Scientist: This site on alkylmercury lyase mixes positively charged side chains with exposed hydrophobic ones. How does a helical minibinder satisfy both?

The target: MTTRTDRTAAVRIAWAATKLTRAGRHPIAIGRLAATVGMDPAEAHRLMDLMGFVIRDGLVVMDRASRPGPGGRAGSDLFRVDLFLLAVATGEPVHADSVCPATGARVRVHFTRAHVLSVDPPHAVVAASRLPGVDLTLGQEYVEALVCTQFFASKEAAAGWLLENIDGRVLSVPDYLAHTRRMVAALEAWPTI

The starting binder and first template: MSKKKKKRKKLLKKLRKANEKLVEALLELLNDPSISDETKKATLEFLFFIDDKYIDISYNISD

This is the structural model for those sequences.
């Protein structure tokens, strides 16, 4: 069902959608997204659909509200894109500002493609619902990688989430950035078209 | 306690460096156009396996 070419194309599409969203181009027309990555609109539609995004009247709607996380993230905005993937893929510095689901504490993280510049609180961690594997289907794997990371104020704060998310992983912010860099490098080396 | 934690931190730092070097080598192998698709697949499986295990170990022994 899912091919190596589909995995590469899906990452490229998701990255382009992230760039357009951050440039204020929302909602995103599927034709514009396809043109941005040099892909036929019908194929772009298929890949976005495979990744679990909804396309309505030629516009990409953020992931289906039917998949809210346990933290009540139903009806979230557009693309909740993995900011680490954005930073690695584009080279743009990122400031992430969120709320720890377990404690309510504000979590602020600043990083570039290469370095974590600040983490507040200093022991904040990243929770990832699933790390990519070769055996996962393209759509499930990439959707989870793109939209399901979140910050907790500490390892202890994330422990409950980890018990409820059997395939989940909890990493320090620097370790997650390094993991993201390795994942992008591996995906770029994965079979081309 | 403190002494044991310092020793564990040193070991984890060594493991991180070794992991980084191994990953770099595997990525170099993935970029070699002469390797077969079969070898490329095995290399990716190994890379993701190592990364997953390193993350597990790091979580379980860090404070």

Colleague: Every complex and outcome here is computed, not measured. Mutated residues are the binder's, and the residues they touch are the target's.

Scientist: Asp51 bonds to His179 and Arg182, Asp56 pairs with Arg169, and Tyr59 lies against Lys155, Leu162 and Val170. Does D51E+D56N+Y59F weaken binding?

Colleague: Yes, in the prediction, and no reliable pose emerges. Lengthening one acid and neutralizing another may disturb the charge pairing.

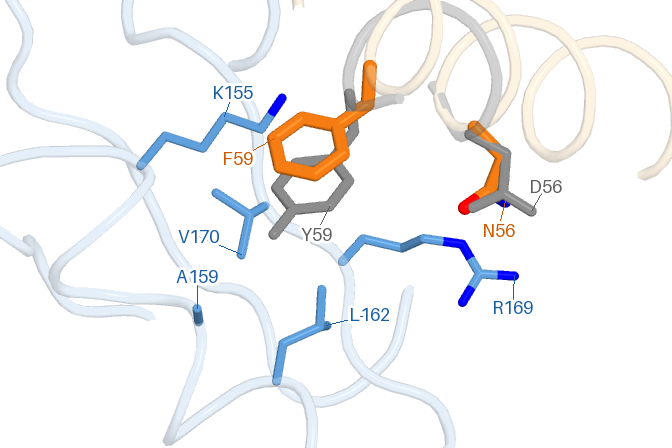
Y59F and D56N overlaid on the template's pose near Lys155 and Arg169, with old side chains gray, new ones orange and target residues blue. Here and below, any dashes link polar atoms that lie close in one sampled model; the discussion ignores those that don't recur across predictions.

Scientist: Leu27 touches Ala185 and Ala186, Asn60 grazes Lys155, and Ser62 makes a backbone hydrogen bond there. Would L27I+N60E+S62W make the complex more or less stable?

Colleague: About equally stable, as modelled, so the template stays. Trp62 adds packing around Val170 while Ile27 loses Ala186, perhaps an even trade.

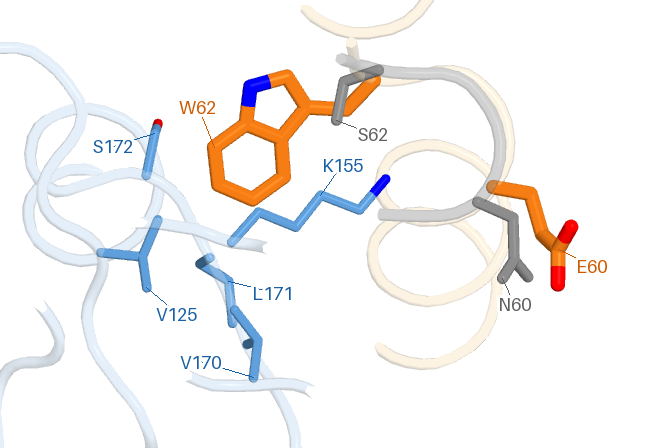
S62W and N60E near Lys155, Val170 and Leu171.

Scientist: Leu44 rests on Trp190. Is L44I+D56R+Y59H, which also revisits Asp56 and Tyr59, an improvement or a regression?

Colleague: A predicted regression, with no dependable pose. The smaller, more polar histidine may pack less well than tyrosine.

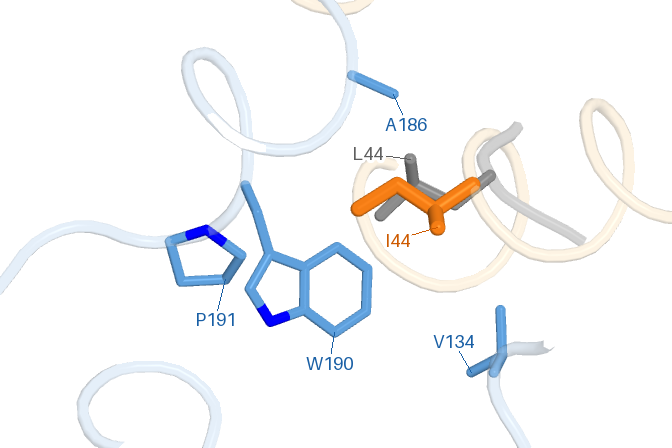
L44I overlaid on the template's pose near Ala186 and Trp190.

Scientist: Asp37 has no steady partner, Glu45 brushes Val134, and Asp52 pairs with Arg169. Is D37E+E45Q+D52N a better binder?

Colleague: No, it's predicted to be poorer, and its placement is uncertain. An amide at 52 cannot form the salt bridge, which may matter.

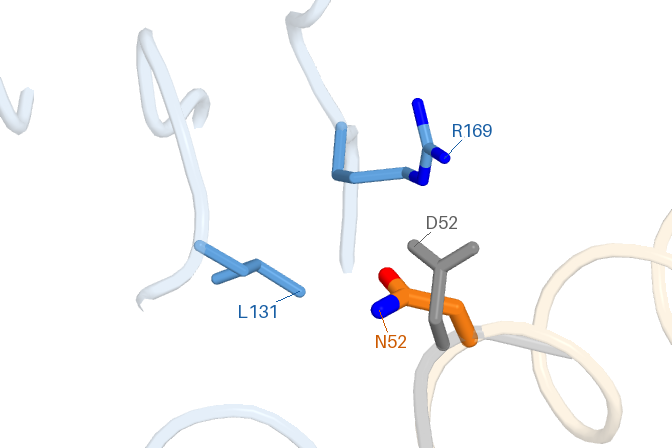
D52N overlaid on the template's pose near Leu131 and Arg169.

Scientist: Val23, in helix 1, leans on Arg182, and Asp56 pairs with Arg169. Is binding better after V23F+D56K?

Colleague: Better, by prediction, and this becomes the template. Phe23 offers Arg182 a broader face, and the binder's Ile55 gains His179. Lys56 lies against Arg169 despite their like charges, so the old salt bridge seems dispensable.

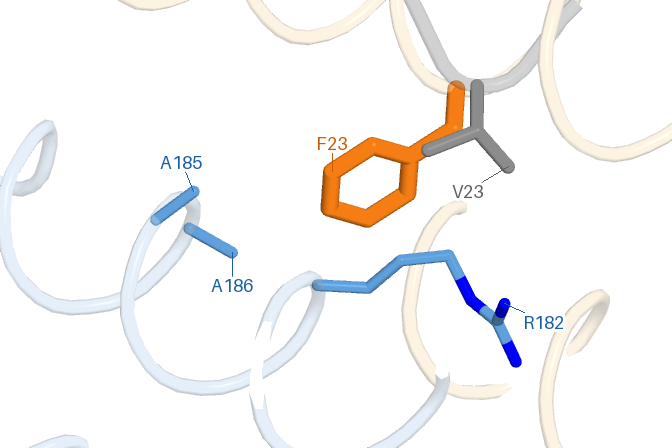
V23F near Arg182, Ala185 and Ala186.

Scientist: Does F23N+D51N+D52I weaken binding? It replaces the ring on Arg182 and the acids pairing with Arg182 and Arg169.

Colleague: Yes, the predicted loss is large, with no convincing pose. Both arginines probably miss their negative partners.

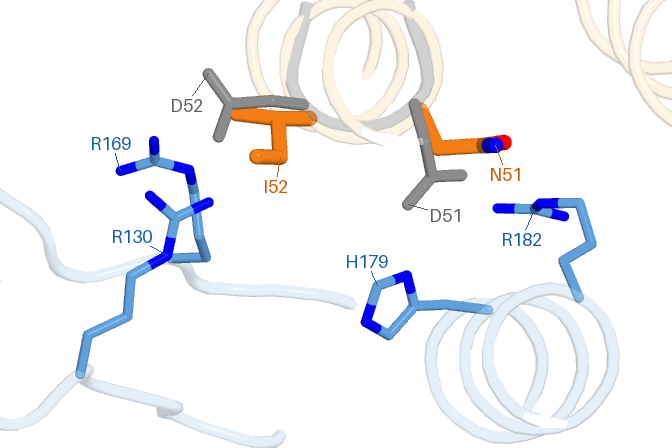
D52I and D51N overlaid on the template's pose near Arg169, His179 and Arg182.

Scientist: Leu47 skims Ala186, Ile55 touches Arg169, Leu171 and His179, and Tyr59 sits by Lys155. Would L47F+I55V+Y59W make the complex more or less stable?

Colleague: More stable in the model, so all three are kept. Phe47 reaches Arg182, Val55 trades His179 for Leu131, and Trp59 adds Ala159. The larger rings plausibly bury more surface.

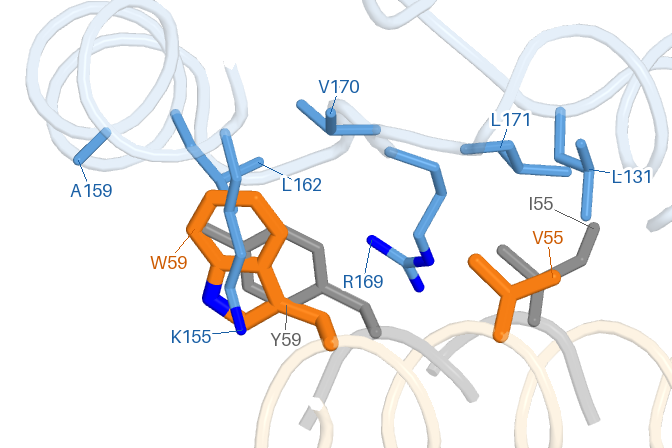
Y59W and I55V near Lys155, Ala159, Arg169 and Leu171.

Scientist: Asn31 grazes Ala189, Asp52 touches Val134 and pairs with Arg169, and Ser62 bonds to Lys155. Is N31R+D52Y+S62K an improvement or a regression?

Colleague: A computed regression. The binder shifts, and Lys62 finds no steady partner. Tyr52 packs against Leu131 and Arg169, probably a poor substitute for charge pairing.

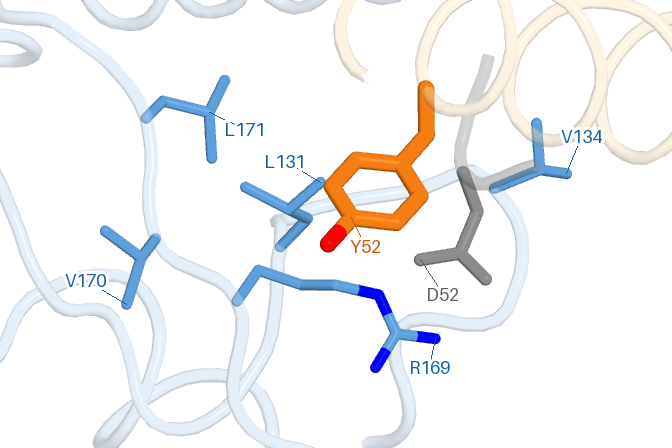
D52Y near Leu131 and Arg169.

Scientist: Asn31 still grazes Ala189, Ser58 has no steady contact, and Asp63 pairs with Lys155. Is N31R+S58A+D63N a better binder?

Colleague: Yes, it's predicted to be, and becomes the template. The contacts don't explain it: Arg31 and Ala58 add nothing, and bonds to Lys155 are lost. Alanine may simply stabilize helix 2.

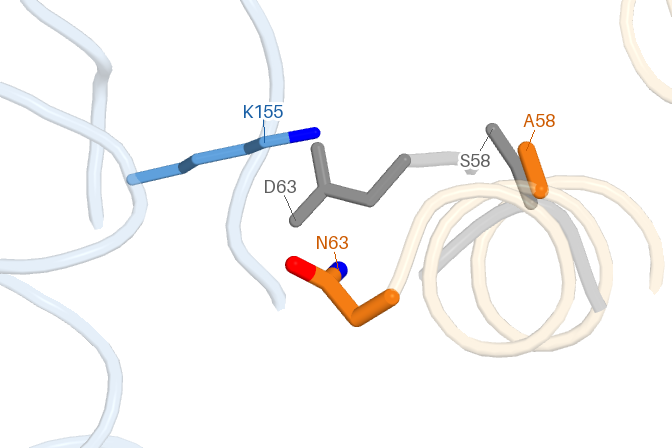
D63N and S58A with Lys155, the earlier binder overlaid on the new pose.

Scientist: Lys9 and Pro33 lack steady contacts, while Lys41 touches Thr137 and Trp190. Is binding better after K9A+P33N+K41A?

Colleague: It's predicted to be far worse. Ala41 keeps only Trp190, and the binder's Phe48 loses Gly133, which seems too little to explain it. Removing proline might loosen the loop between the helices.

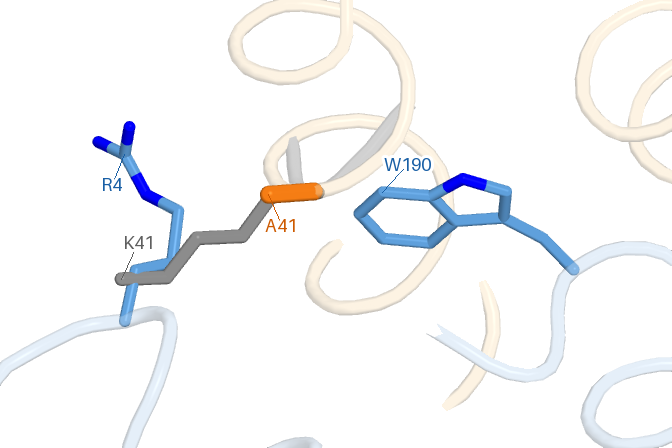
K41A near Arg4 and Trp190, the earlier binder overlaid on the new pose.

Scientist: Phe23 now covers Arg182, Ala185 and Ala186, Asp37 touches Trp190, and Asp52 holds Arg169. Does F23L+D37E+D52Y weaken binding?

Colleague: Yes, greatly, according to the model, which settles on no pose. Losing the ring, the salt bridge or both could be responsible.

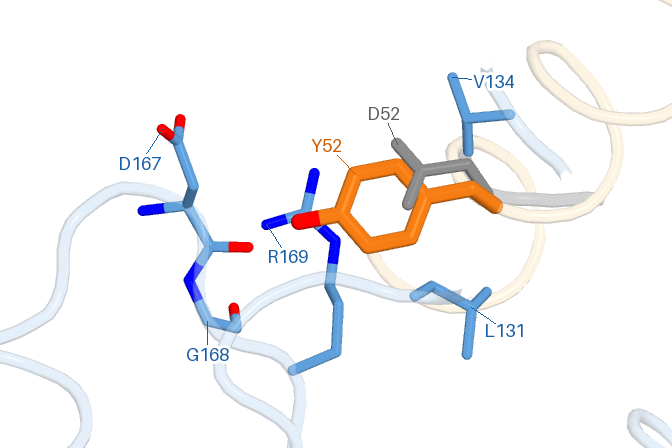
D52Y overlaid on the template's pose near Val134 and Arg169.

Scientist: Phe23 sits as before, Glu45 brushes Thr137, and Phe48 nestles against Gly133, Leu136, His179, Met183 and Ala186. Would F23L+E45L+F48A make the complex more or less stable?

Colleague: Far less stable, as computed, with no trustworthy pose. Alanine at 48 probably leaves a hole in the hydrophobic interface.

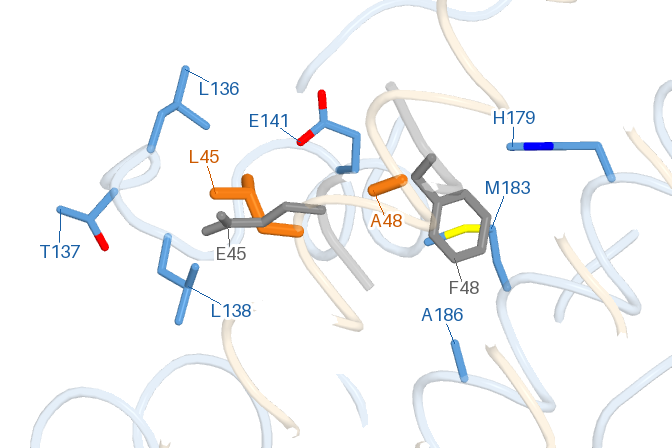
F48A and E45L near Leu136, Thr137, His179 and Met183.

Scientist: Lys41 touches Thr137 and Trp190, while Asp52 and Lys56 both meet Arg169. Is K41V+D52Q+K56R an improvement or a regression?

Colleague: A large predicted regression, without a clear pose. Arg169 would face another arginine with no acid to offset the repulsion.

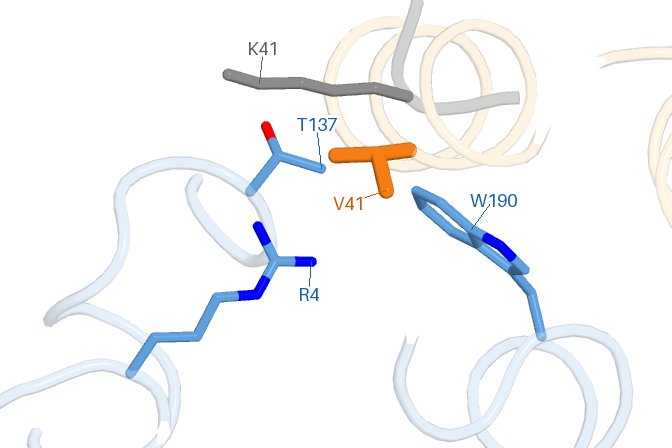
K41V overlaid on the template's pose near Thr137 and Trp190.

Scientist: Asp37 and Lys41 both touch Trp190, and Ser62 now only skims Lys155. Is D37E+K41A+S62K a better binder?

Colleague: Yes, it's predicted to be, and all three join the template. The pose shifts: Ala41 packs against Thr8 with a backbone hydrogen bond, Glu37 stays on Trp190, and Lys62 pairs with Asp175. The binder's Glu45 also gains Arg7, and its Phe48 gains Val11. Each mutation appeared earlier in a losing variant, so the combination seems to matter.

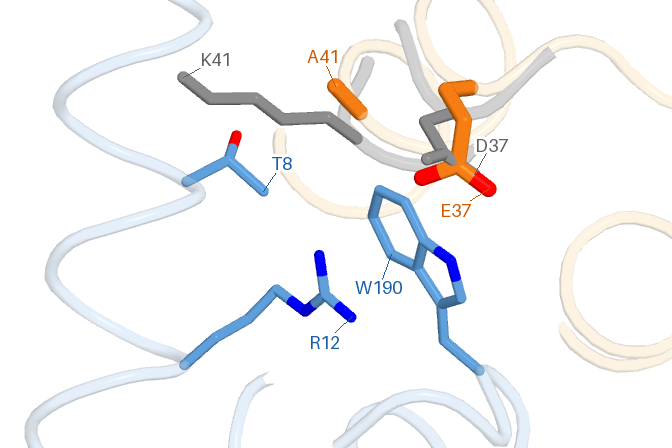
K41A and D37E near Thr8 and Trp190, the earlier binder overlaid on the new pose.

Scientist: Thr43 and Phe49 have no steady partners, and Asp52 still pairs with Arg169. Is binding better after T43A+F49E+D52Y?

Colleague: No, the prediction is far worse. Glu49 takes over the salt bridge and Tyr52 packs on Arg169 and Leu171, but the binder shifts, losing contacts with Ala185 and Ala186. The acid's position apparently matters.

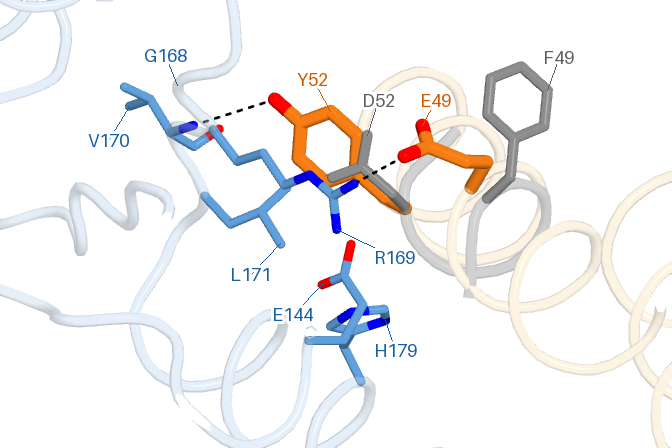
D52Y and F49E near Arg169 and Leu171, the earlier binder overlaid on the new pose.

Scientist: Pro33 and Ile35, in the loop, make no lasting target contact, and Asp52 holds Arg169. Does P33N+I35A+D52Y weaken binding?

Colleague: Yes, by a wide predicted margin, and the pose is unresolved. The lost salt bridge is one suspect, a destabilized loop another.

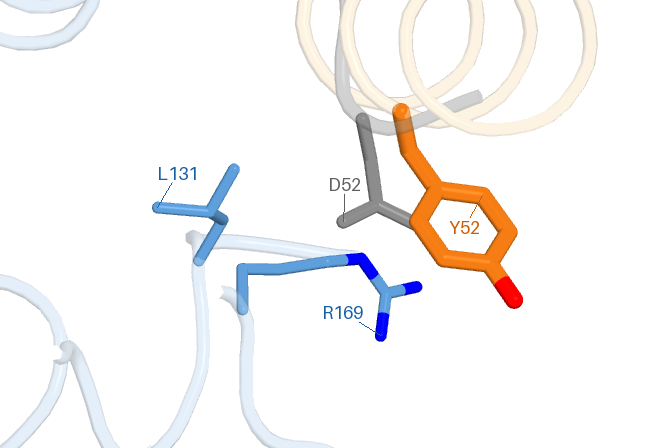
D52Y overlaid on the template's pose near Leu131 and Arg169.

Scientist: Arg31 rests on Ala189, Val55 on Leu171 and His179, and Asn63 bonds to Lys155. Would R31V+V55W+N63Y make the complex more or less stable?

Colleague: Much less stable, the model suggests, with no credible pose. Tryptophan may be too bulky for valine's niche.

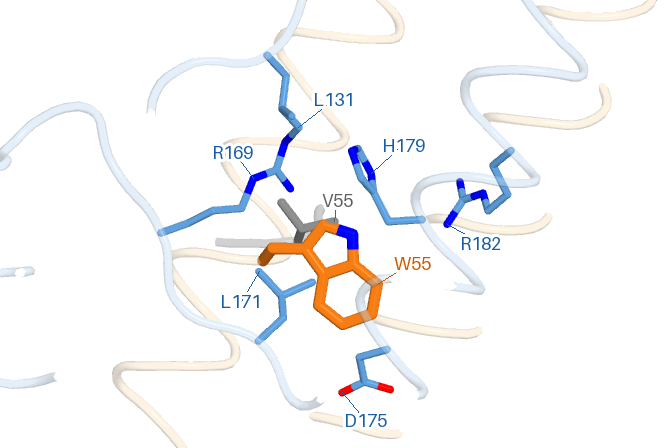
V55W near Arg169, Leu171 and His179.

Scientist: Which design is best overall?

Colleague: The current template, V23F+N31R+D37E+K41A+L47F+I55V+D56K+S58A+Y59W+S62K+D63N. It has a confidently modelled interface and is predicted to bind far better than the start.

Its sequence: MSKKKKKRKKLLKKLRKANEKLFEALLELLRDPSISEETKAATLEFFFFIDDKYVKIAWNIKN

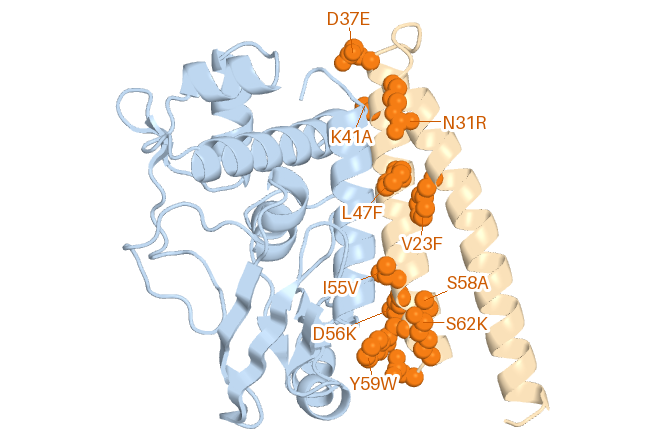
The final complex, with the target pale blue, the binder pale orange and mutated side chains as orange spheres.

Scientist: So what does this target want?

Colleague: Mutations always came in groups, so single positions are inferences. The predictions favor aspartates at binder positions 51 and 52, facing the target's His179, Arg182 and Arg169; every variant replacing either fares worse. Around them they favor hydrophobic packing: Phe23 and Phe47 on Arg182, Phe48 on Val11, Met183 and Leu187, Leu44 on Trp190, a compact Val55 on Leu171, and Trp59 on Lys155 and Val170. At the edges, Glu45 pairs with Arg4 and Arg7, and Lys62 with Asp175, while position 56 needs no acid. The predictions argue against shrinking Phe23 or Phe48, putting a bulky ring at 55, or replacing the loop's Pro33.